The target was a bacterial HTH deoR-type domain-containing protein.

Target sequence: MLAKQRYTKILELLDKDGIVHTAELVKLMGVSSETIRKDLEYLDSQGRLSRVHGGAVPADSGKPADIPGGYISLQIRNSQNLEQKAAITAKAAGLVSEGQVIALDYGSTSQMMALVLKERFRSLTVVTNSIQNALMLAENPGITIILTGGILNRDEYTLVNEFSSTLESIHIDIMFMTVTGIDPVIGCTDQRLSEIRIQNQMHRSATRTIVLADSTKFGKASLLKICPFEEVDTIVTDSGISPQMESRIRGAGAKLIIA

Starting minibinder sequence: MKILKVKVNGEEREIPLELIDESEDAPLYRATLPFKNKDGKIGFIEIDVFYTESQKKQAKEVFRVFLNLFKKRGFTLLPESEEKR

Predicted starting complex, target first:
């Protein structure tokens, strides 16, 4: 296998898995550990990845964020529940009109929403704190992209800020909010304080907040509250929601769309 | 207007920053980045950053990360740089 072919495969695995290990690469590619070490040193020198003990991680990243006990990395989350995310976001796109101002937060469902908006609309303004969402949307020249500023969160490739007046000067028609938990009593919740601040700012600036949540998020509460349940206009979910939870959601007064 | 100079893979880029919020504690600036996509179509990305002299290094890092990912996805920041020699 030529060095160029090895580099391509290493980077593909890194994009897929969020980390590569020298021992696994040796086994996969049938070359010596010294060859893999040199490959990783070269790719590091080119800014394509960062070396760590026994392997490599994406360039300019810290440790992977998928530590046992809670947090699952964005790269791993992007591979989960793809059919549900596609159904939810396709249905949610029906709530959007050409020329609207849309806010997108972070995460894998939000990235799928960015893809759908890119493919289906000719004219939108999209406000997001996600670098990945901005990159996806940039493929459509009819979409004006406002990537909010702030402090870089390398775990999510998001910009978070503690002082944001930018959103106060912008009227948002629809915010599509993603959550790690939603419950009629507790409300919308997530795990990261820095992300919650920007999610709340988008929510307060938006005429409508529409929650995109696969069915596994219902009846759950993460550590941190984003907003009360009654402040959500509409929830879009997949067909896996239980009849009991559907009844609770509708009984609490939210519009519920099952994709 | 301020100019932020950022090195990406040995190439220096100049990022103009427009003041949007004059907060004494955390002035906020906007960069408007014209680009060409893989199909040759032109777009713009607006990136807001907190910028004081004490935050200059952080702002450079944000733009360095963004520009690396931007190039990895096949986008060309405008104006185009000269070809490598």

All structures and binding effects were computed rather than measured, and may be mistaken.

The first step combined R30W, on the binder's third strand, with Q58E, on its helix. Arg30 had grazed target Ile146, and Gln58 target Gly150 and Ile151. The pair left the predicted hold on the target tighter and became the current lead. The binder shifted, with Trp30 just reaching target Thr166 and Glu58 target Ile151. These faint contacts did not explain the gain.

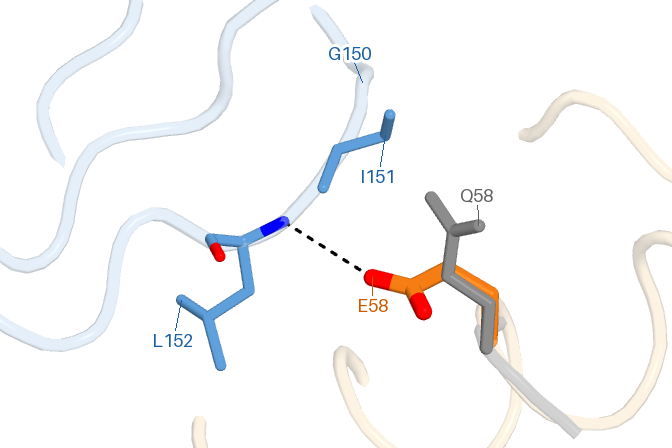
Q58E near target Gly150, Ile151 and Leu152, with the old side chain gray, the new one orange and target residues blue. These views use one predicted model apiece and draw its polar contacts as dashes; the text goes by what most predictions agree on, which may be fewer bonds.

Next came D21S and I47L. Asp21, on the second strand, had skimmed target Ser165, while Ile47, on the fourth, rested against target Leu147. With these substitutions, predicted affinity fell, and both were dropped. Leu47 still met Leu147, but Ser21 made no lasting contact, and binder Asn37 lost its hydrogen bond to the backbone of target Glu139. Either the missing carboxylate or leucine's different branching may have been responsible.

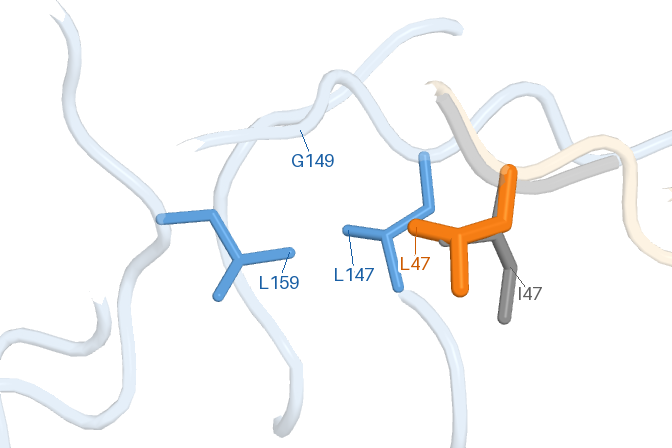
I47L beside target Leu147, Gly149 and Leu159.

The third step paired L28Q with E46A. Leu28, on the third strand, had brushed target Ser165 and Thr166; Glu46, on the fourth, formed backbone hydrogen bonds with target Ile145 and Leu147. Binding was estimated to be about the same, and the current lead stood. Gln28 hydrogen-bonded to Ser165 and Thr166, perhaps merely replacing bonds to water. Ala46 kept the strand pairing, which uses only main-chain atoms.

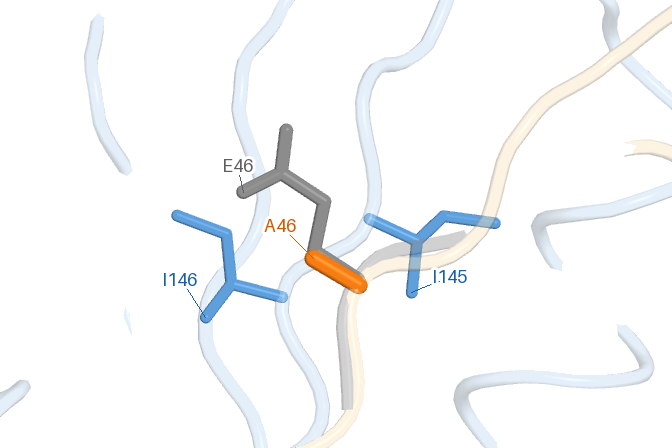
E46A beside target Ile145 and Ile146.

E46L replaced the same strand-pairing glutamate on its own. Where it was made, modelled affinity climbed, and this design became the current lead. Leu46 retained the backbone bonds and added packing against target Ile146, while binder Asp48 gained a hydrogen bond to the backbone of target Thr166. Leucine probably covered the hydrophobic isoleucine better than a charged side chain had.

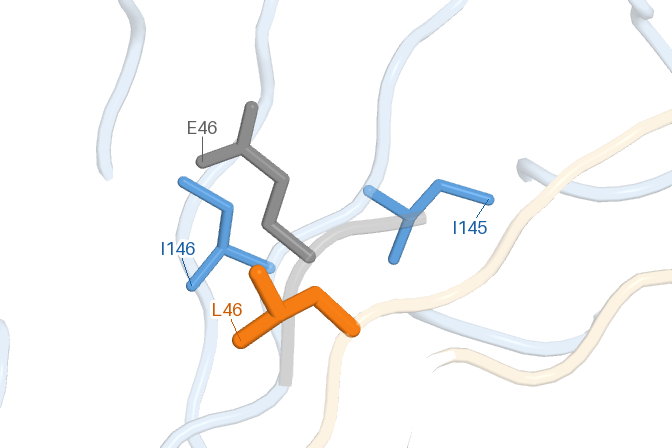
E46L beside target Ile145 and Ile146.

E61G removed a helix side chain that had formed a salt bridge with target Arg154 but also lain near the like-charged target Asp15. Swapping in glycine gave a predicted binder of similar strength, which was not kept. Gly61 had no persistent contact, so the lost attraction and the relieved repulsion may have balanced, or both been small.

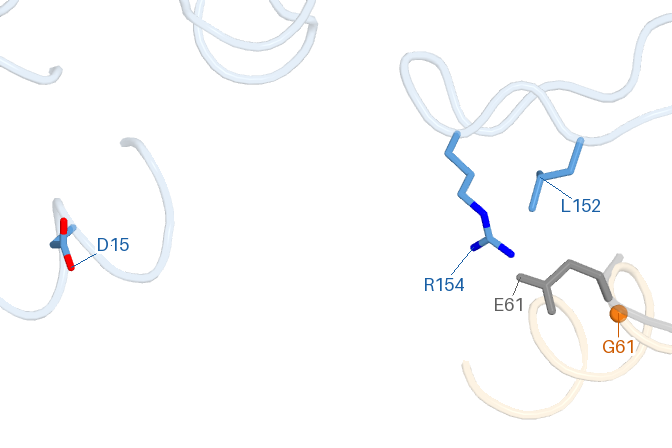
E61G near target Asp15, Leu152 and Arg154.

The sixth step made F35V and R73F. Phe35, on the third strand, had covered target Ala138; Arg73, on the helix, lay against target Leu135 and formed a salt bridge with target Glu139. Computed binding was far weaker, and the pair was discarded. The binder could not be placed reliably, leaving no contacts to interpret. Loss of aromatic bulk, the charge pair or both was a plausible cause.

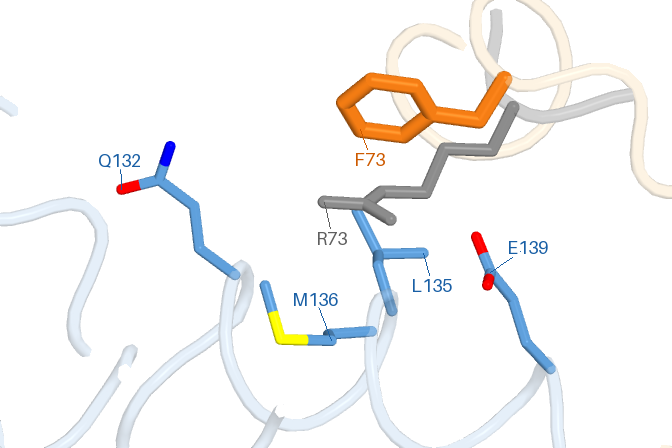
R73F with target Gln132, Leu135, Met136 and Glu139.

W30R and F50I followed. Trp30 had packed against and hydrogen-bonded to target Thr166, and Phe50, on the fourth strand, lay among target Gly149, Asn161 and Phe163 to Ser165. The substitutions tightened the modelled hold and entered the current lead. Arg30 only skirted target Ile146 and Ile170. Ile50 settled against target Gly150 and Ile151, and both it and binder Asp48 formed backbone hydrogen bonds with Gly150. Isoleucine favors extended strands and may have lengthened the pairing, although its effect was not isolated.

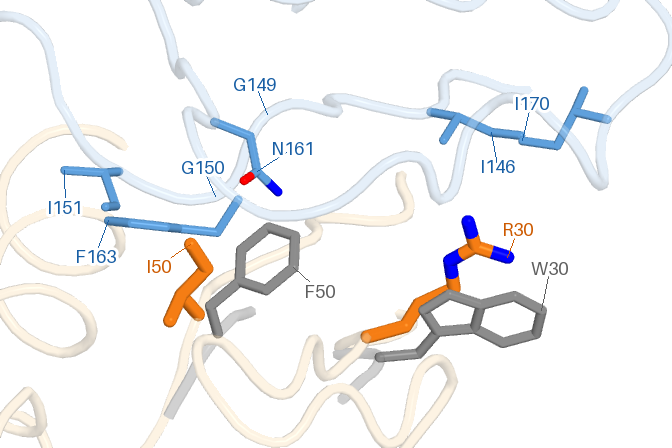
F50I and W30R among target Ile146, Gly149, Gly150, Ile151, Asn161, Phe163 and Ile170.

The eighth step joined E58Q to R73H. Glu58 by then had no stable partner, whereas Arg73 engaged target Leu135 and Glu139. With both substitutions, expected affinity fell, and neither was kept. Gln58 grazed target Ile151, and His73 stayed on Leu135 without the salt bridge, probably because histidine is shorter and mostly uncharged. The backbone bonds to target Gly150 also disappeared.

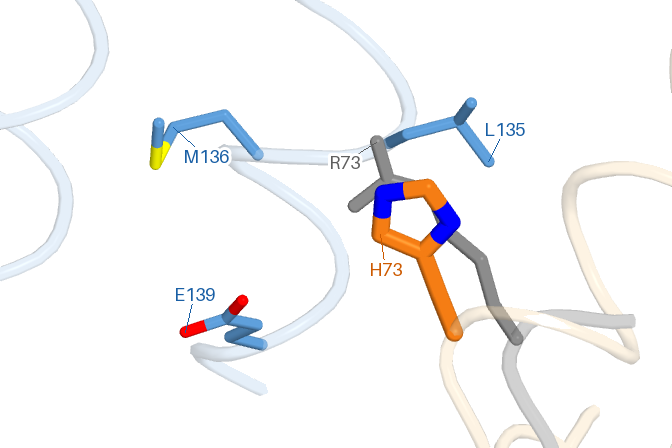
R73H beside target Leu135, Met136 and Glu139.

E58Q alone then replaced the unengaged glutamate. It was estimated to leave binding essentially unchanged and was not adopted. Gln58 again just reached target Ile151, which suggested that R73H had caused the preceding loss.

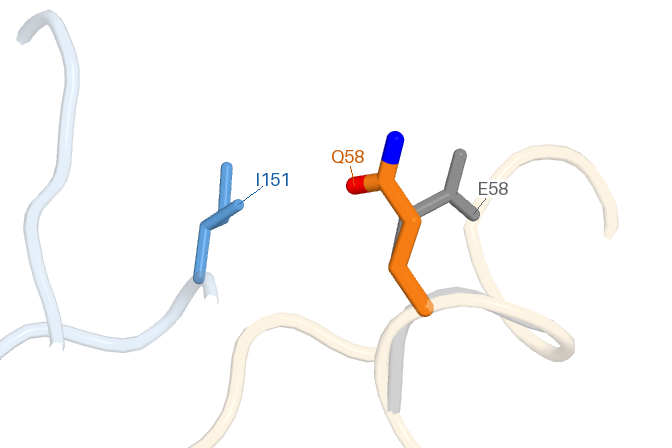
E58Q near target Ile151, with the old binder laid onto the new pose.

I42E altered a fourth-strand residue that had only brushed target Pro141. Where glutamate was introduced, predicted affinity was preserved, and the current lead remained. Glu42 touched Pro141 just as lightly, suggesting a peripheral site where a charge could stay in water.

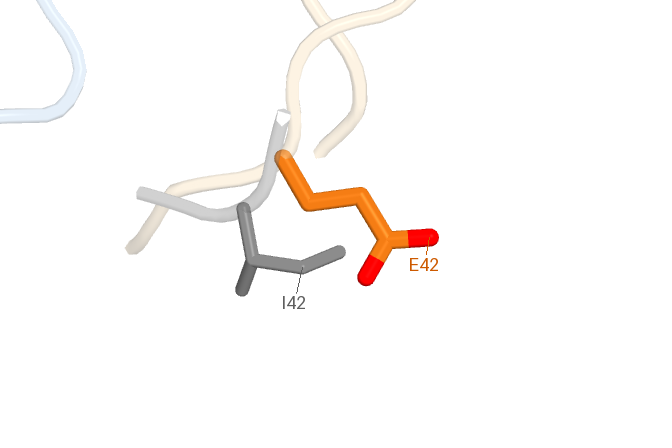
I42E, with no target residue close enough to be drawn.

The eleventh step combined N37R and I45N. Asn37, on the third strand, had skimmed target Glu139 and Pro141, and Ile45, on the fourth, pressed against target Ile145. Swapping in both gave a far weaker predicted binder, which was rejected. The pose moved, leaving Arg37 in faint contact with Pro141 and Asn45 with target Ala138. Binder Phe35 and Lys41 came away from Ala138 and Pro141, respectively. A polar amide likely suited the hydrophobic site poorly, though Arg37 may have contributed.

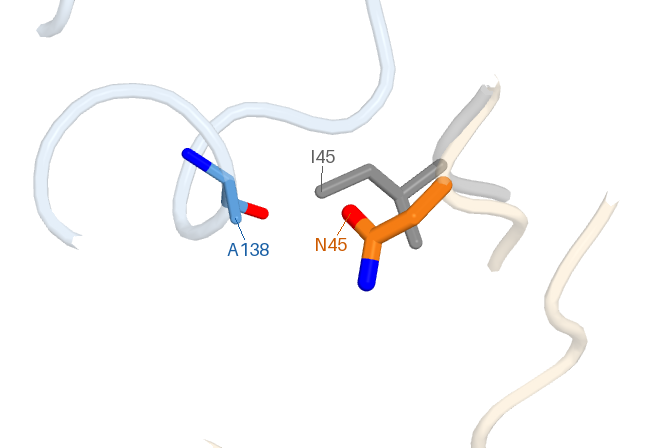
I45N near target Ala138, with the old binder laid onto the new pose.

R30Q and R73H replaced two arginines, the first lightly touching target Ile146 and Ile170, the second engaging target Leu135 and Glu139. Computed binding was weaker, so both arginines stayed. Gln30 found no regular partner, His73 again kept Leu135 but lacked the salt bridge, and binder Asp48 lost its backbone bond to target Gly150. This was consistent with a useful charge pair at Glu139.

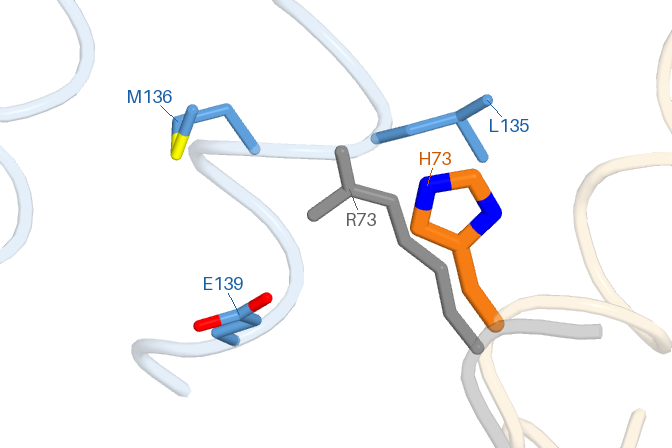
R73H with target Leu135, Met136 and Glu139.

The next step made L46E and L69V. Leu46 had paired with the target strand and covered its Ile146, while Leu69, on the helix, lay against target Leu135 and Tyr157. Together they left the predicted hold far looser and were discarded. No dependable bound arrangement emerged. Because earlier designs had docked with Glu46, the valine or the weakening of two hydrophobic contacts at once probably explained the size of the loss.

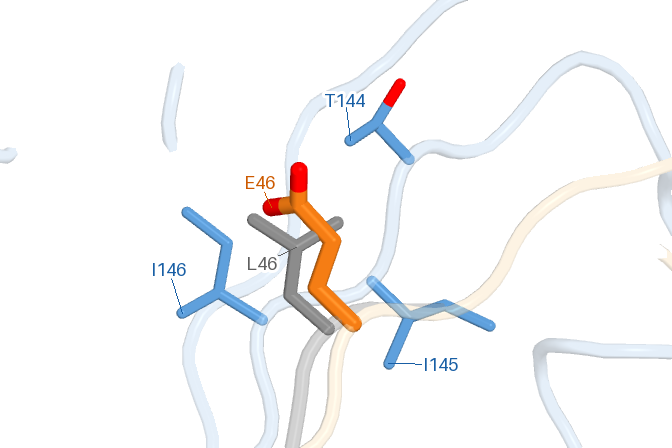
L46E with target Thr144, Ile145 and Ile146.

D48E lengthened a fourth-strand residue that had rested on target Thr148 and formed backbone bonds with target Leu147 and Gly150. With it, modelled affinity stayed about where it was, and Asp48 was retained. Glu48 preserved those contacts and added hydrogen bonds to target Thr148 and Thr166, whose benefit may have been offset by ordering a more flexible side chain.

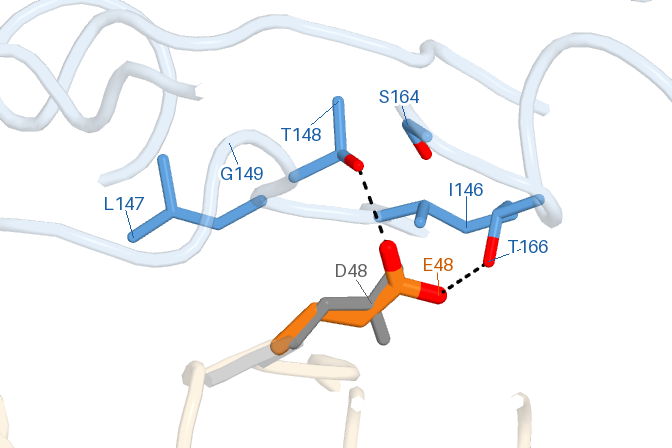
D48E among target Ile146, Leu147, Thr148, Gly149, Ser164 and Thr166.

L46A shortened the side chain covering target Ile146. The calculation showed little change in binding, and Leu46 stayed. Ala46 maintained the backbone bonds and, in this design, also packed against Ile146, so a small nonpolar group appeared sufficient here.

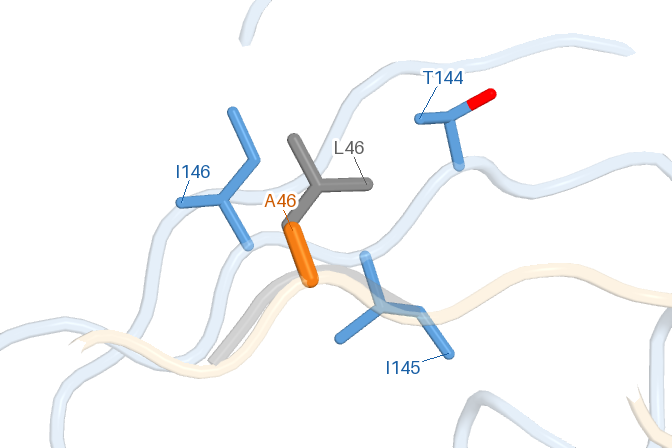
L46A beside target Thr144, Ile145 and Ile146.

L69E was then combined with F75W. Leu69 had contacted target Leu135 and Tyr157, and Phe75, in the loop after the helix, target Ala138 and Glu139. Where both were made, predicted affinity held about level, and neither was carried forward. Glu69 retained only Leu135, while Trp75 kept both partners. Binder Phe66 gained packing on target Ile131 and Ala134, whereas binder Val62 and Val65 lost target Leu159 and Leu152, so gains and losses may have cancelled.

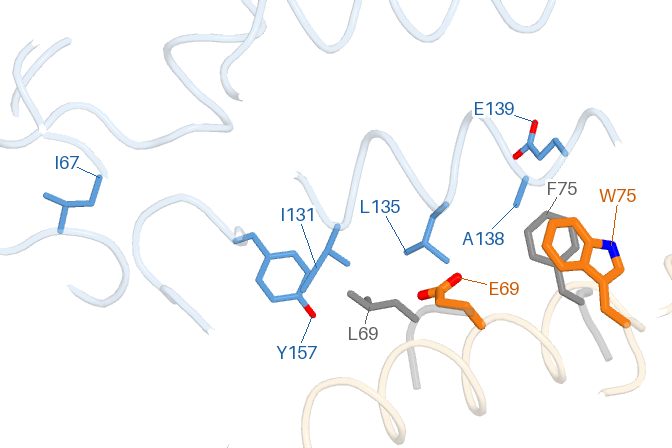
F75W and L69E among target Ile67, Ile131, Leu135, Ala138, Glu139 and Tyr157.

E61A replaced the glutamate that had lain against target Arg154 in a salt bridge. Swapping in alanine left a roughly equal predicted binder, and the current lead stood. Ala61 only grazed target Leu152 and Arg154, while binder Val62 gained packing on Leu152. As with glycine, removing this salt bridge seemed to cost little.

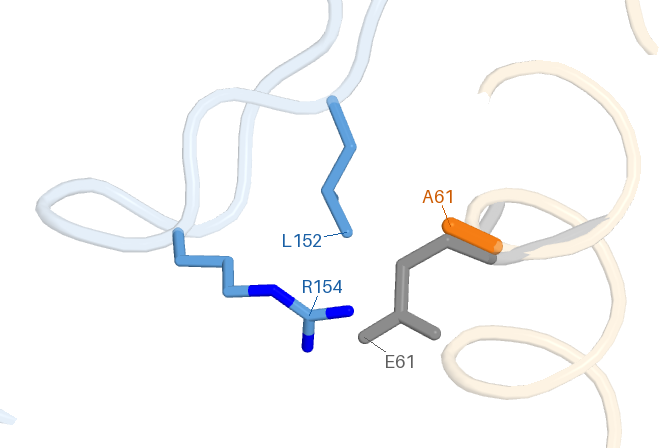
E61A near target Leu152 and Arg154.

The best design overall came from the seventh step and differed from the start by E46L, F50I and Q58E. It was predicted to bind far better than the starting design, through a confidently modelled interface.

Final sequence: MKILKVKVNGEEREIPLELIDESEDAPLYRATLPFKNKDGKIGFILIDVIYTESQKKEAKEVFRVFLNLFKKRGFTLLPESEEKR

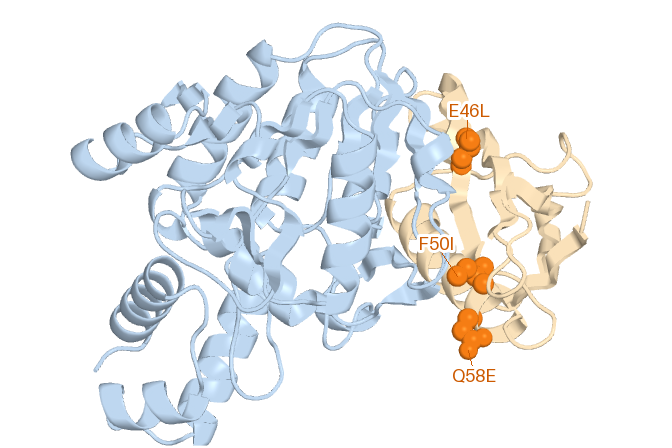
The whole final complex, with the target pale blue, the binder pale orange and side chains that differ from the start as orange spheres.

The predictions favored a binder strand whose positions 46, 48 and 50 paired with the target backbone at Ile145, Leu147 and Gly150. Along that strand they favored nonpolar contact with target Ile146 from position 46, by leucine or, in the best design, alanine, and accepted either acidic residue at 48. Isoleucines at binder positions 45, 47 and 50 were supported, though only by paired substitutions. Beside the strand, the favored design covered target Leu135 and Ala138 with binder Phe35, Phe66, Leu69, Phe70 and Phe75, and reached target Glu139 with the long, positive Arg73.

Binder positions 42, 58 and 61 tolerated the single substitutions tried, as 69 and 75 tolerated glutamate and tryptophan together, and extra side-chain hydrogen bonds near target Thr166 brought no clear predicted gain. The predictions argued against histidine at binder position 73, and most strongly against paired substitutions that shrank Phe35 while removing Arg73, made position 45 polar while placing arginine at 37, or charged position 46 while shortening Leu69.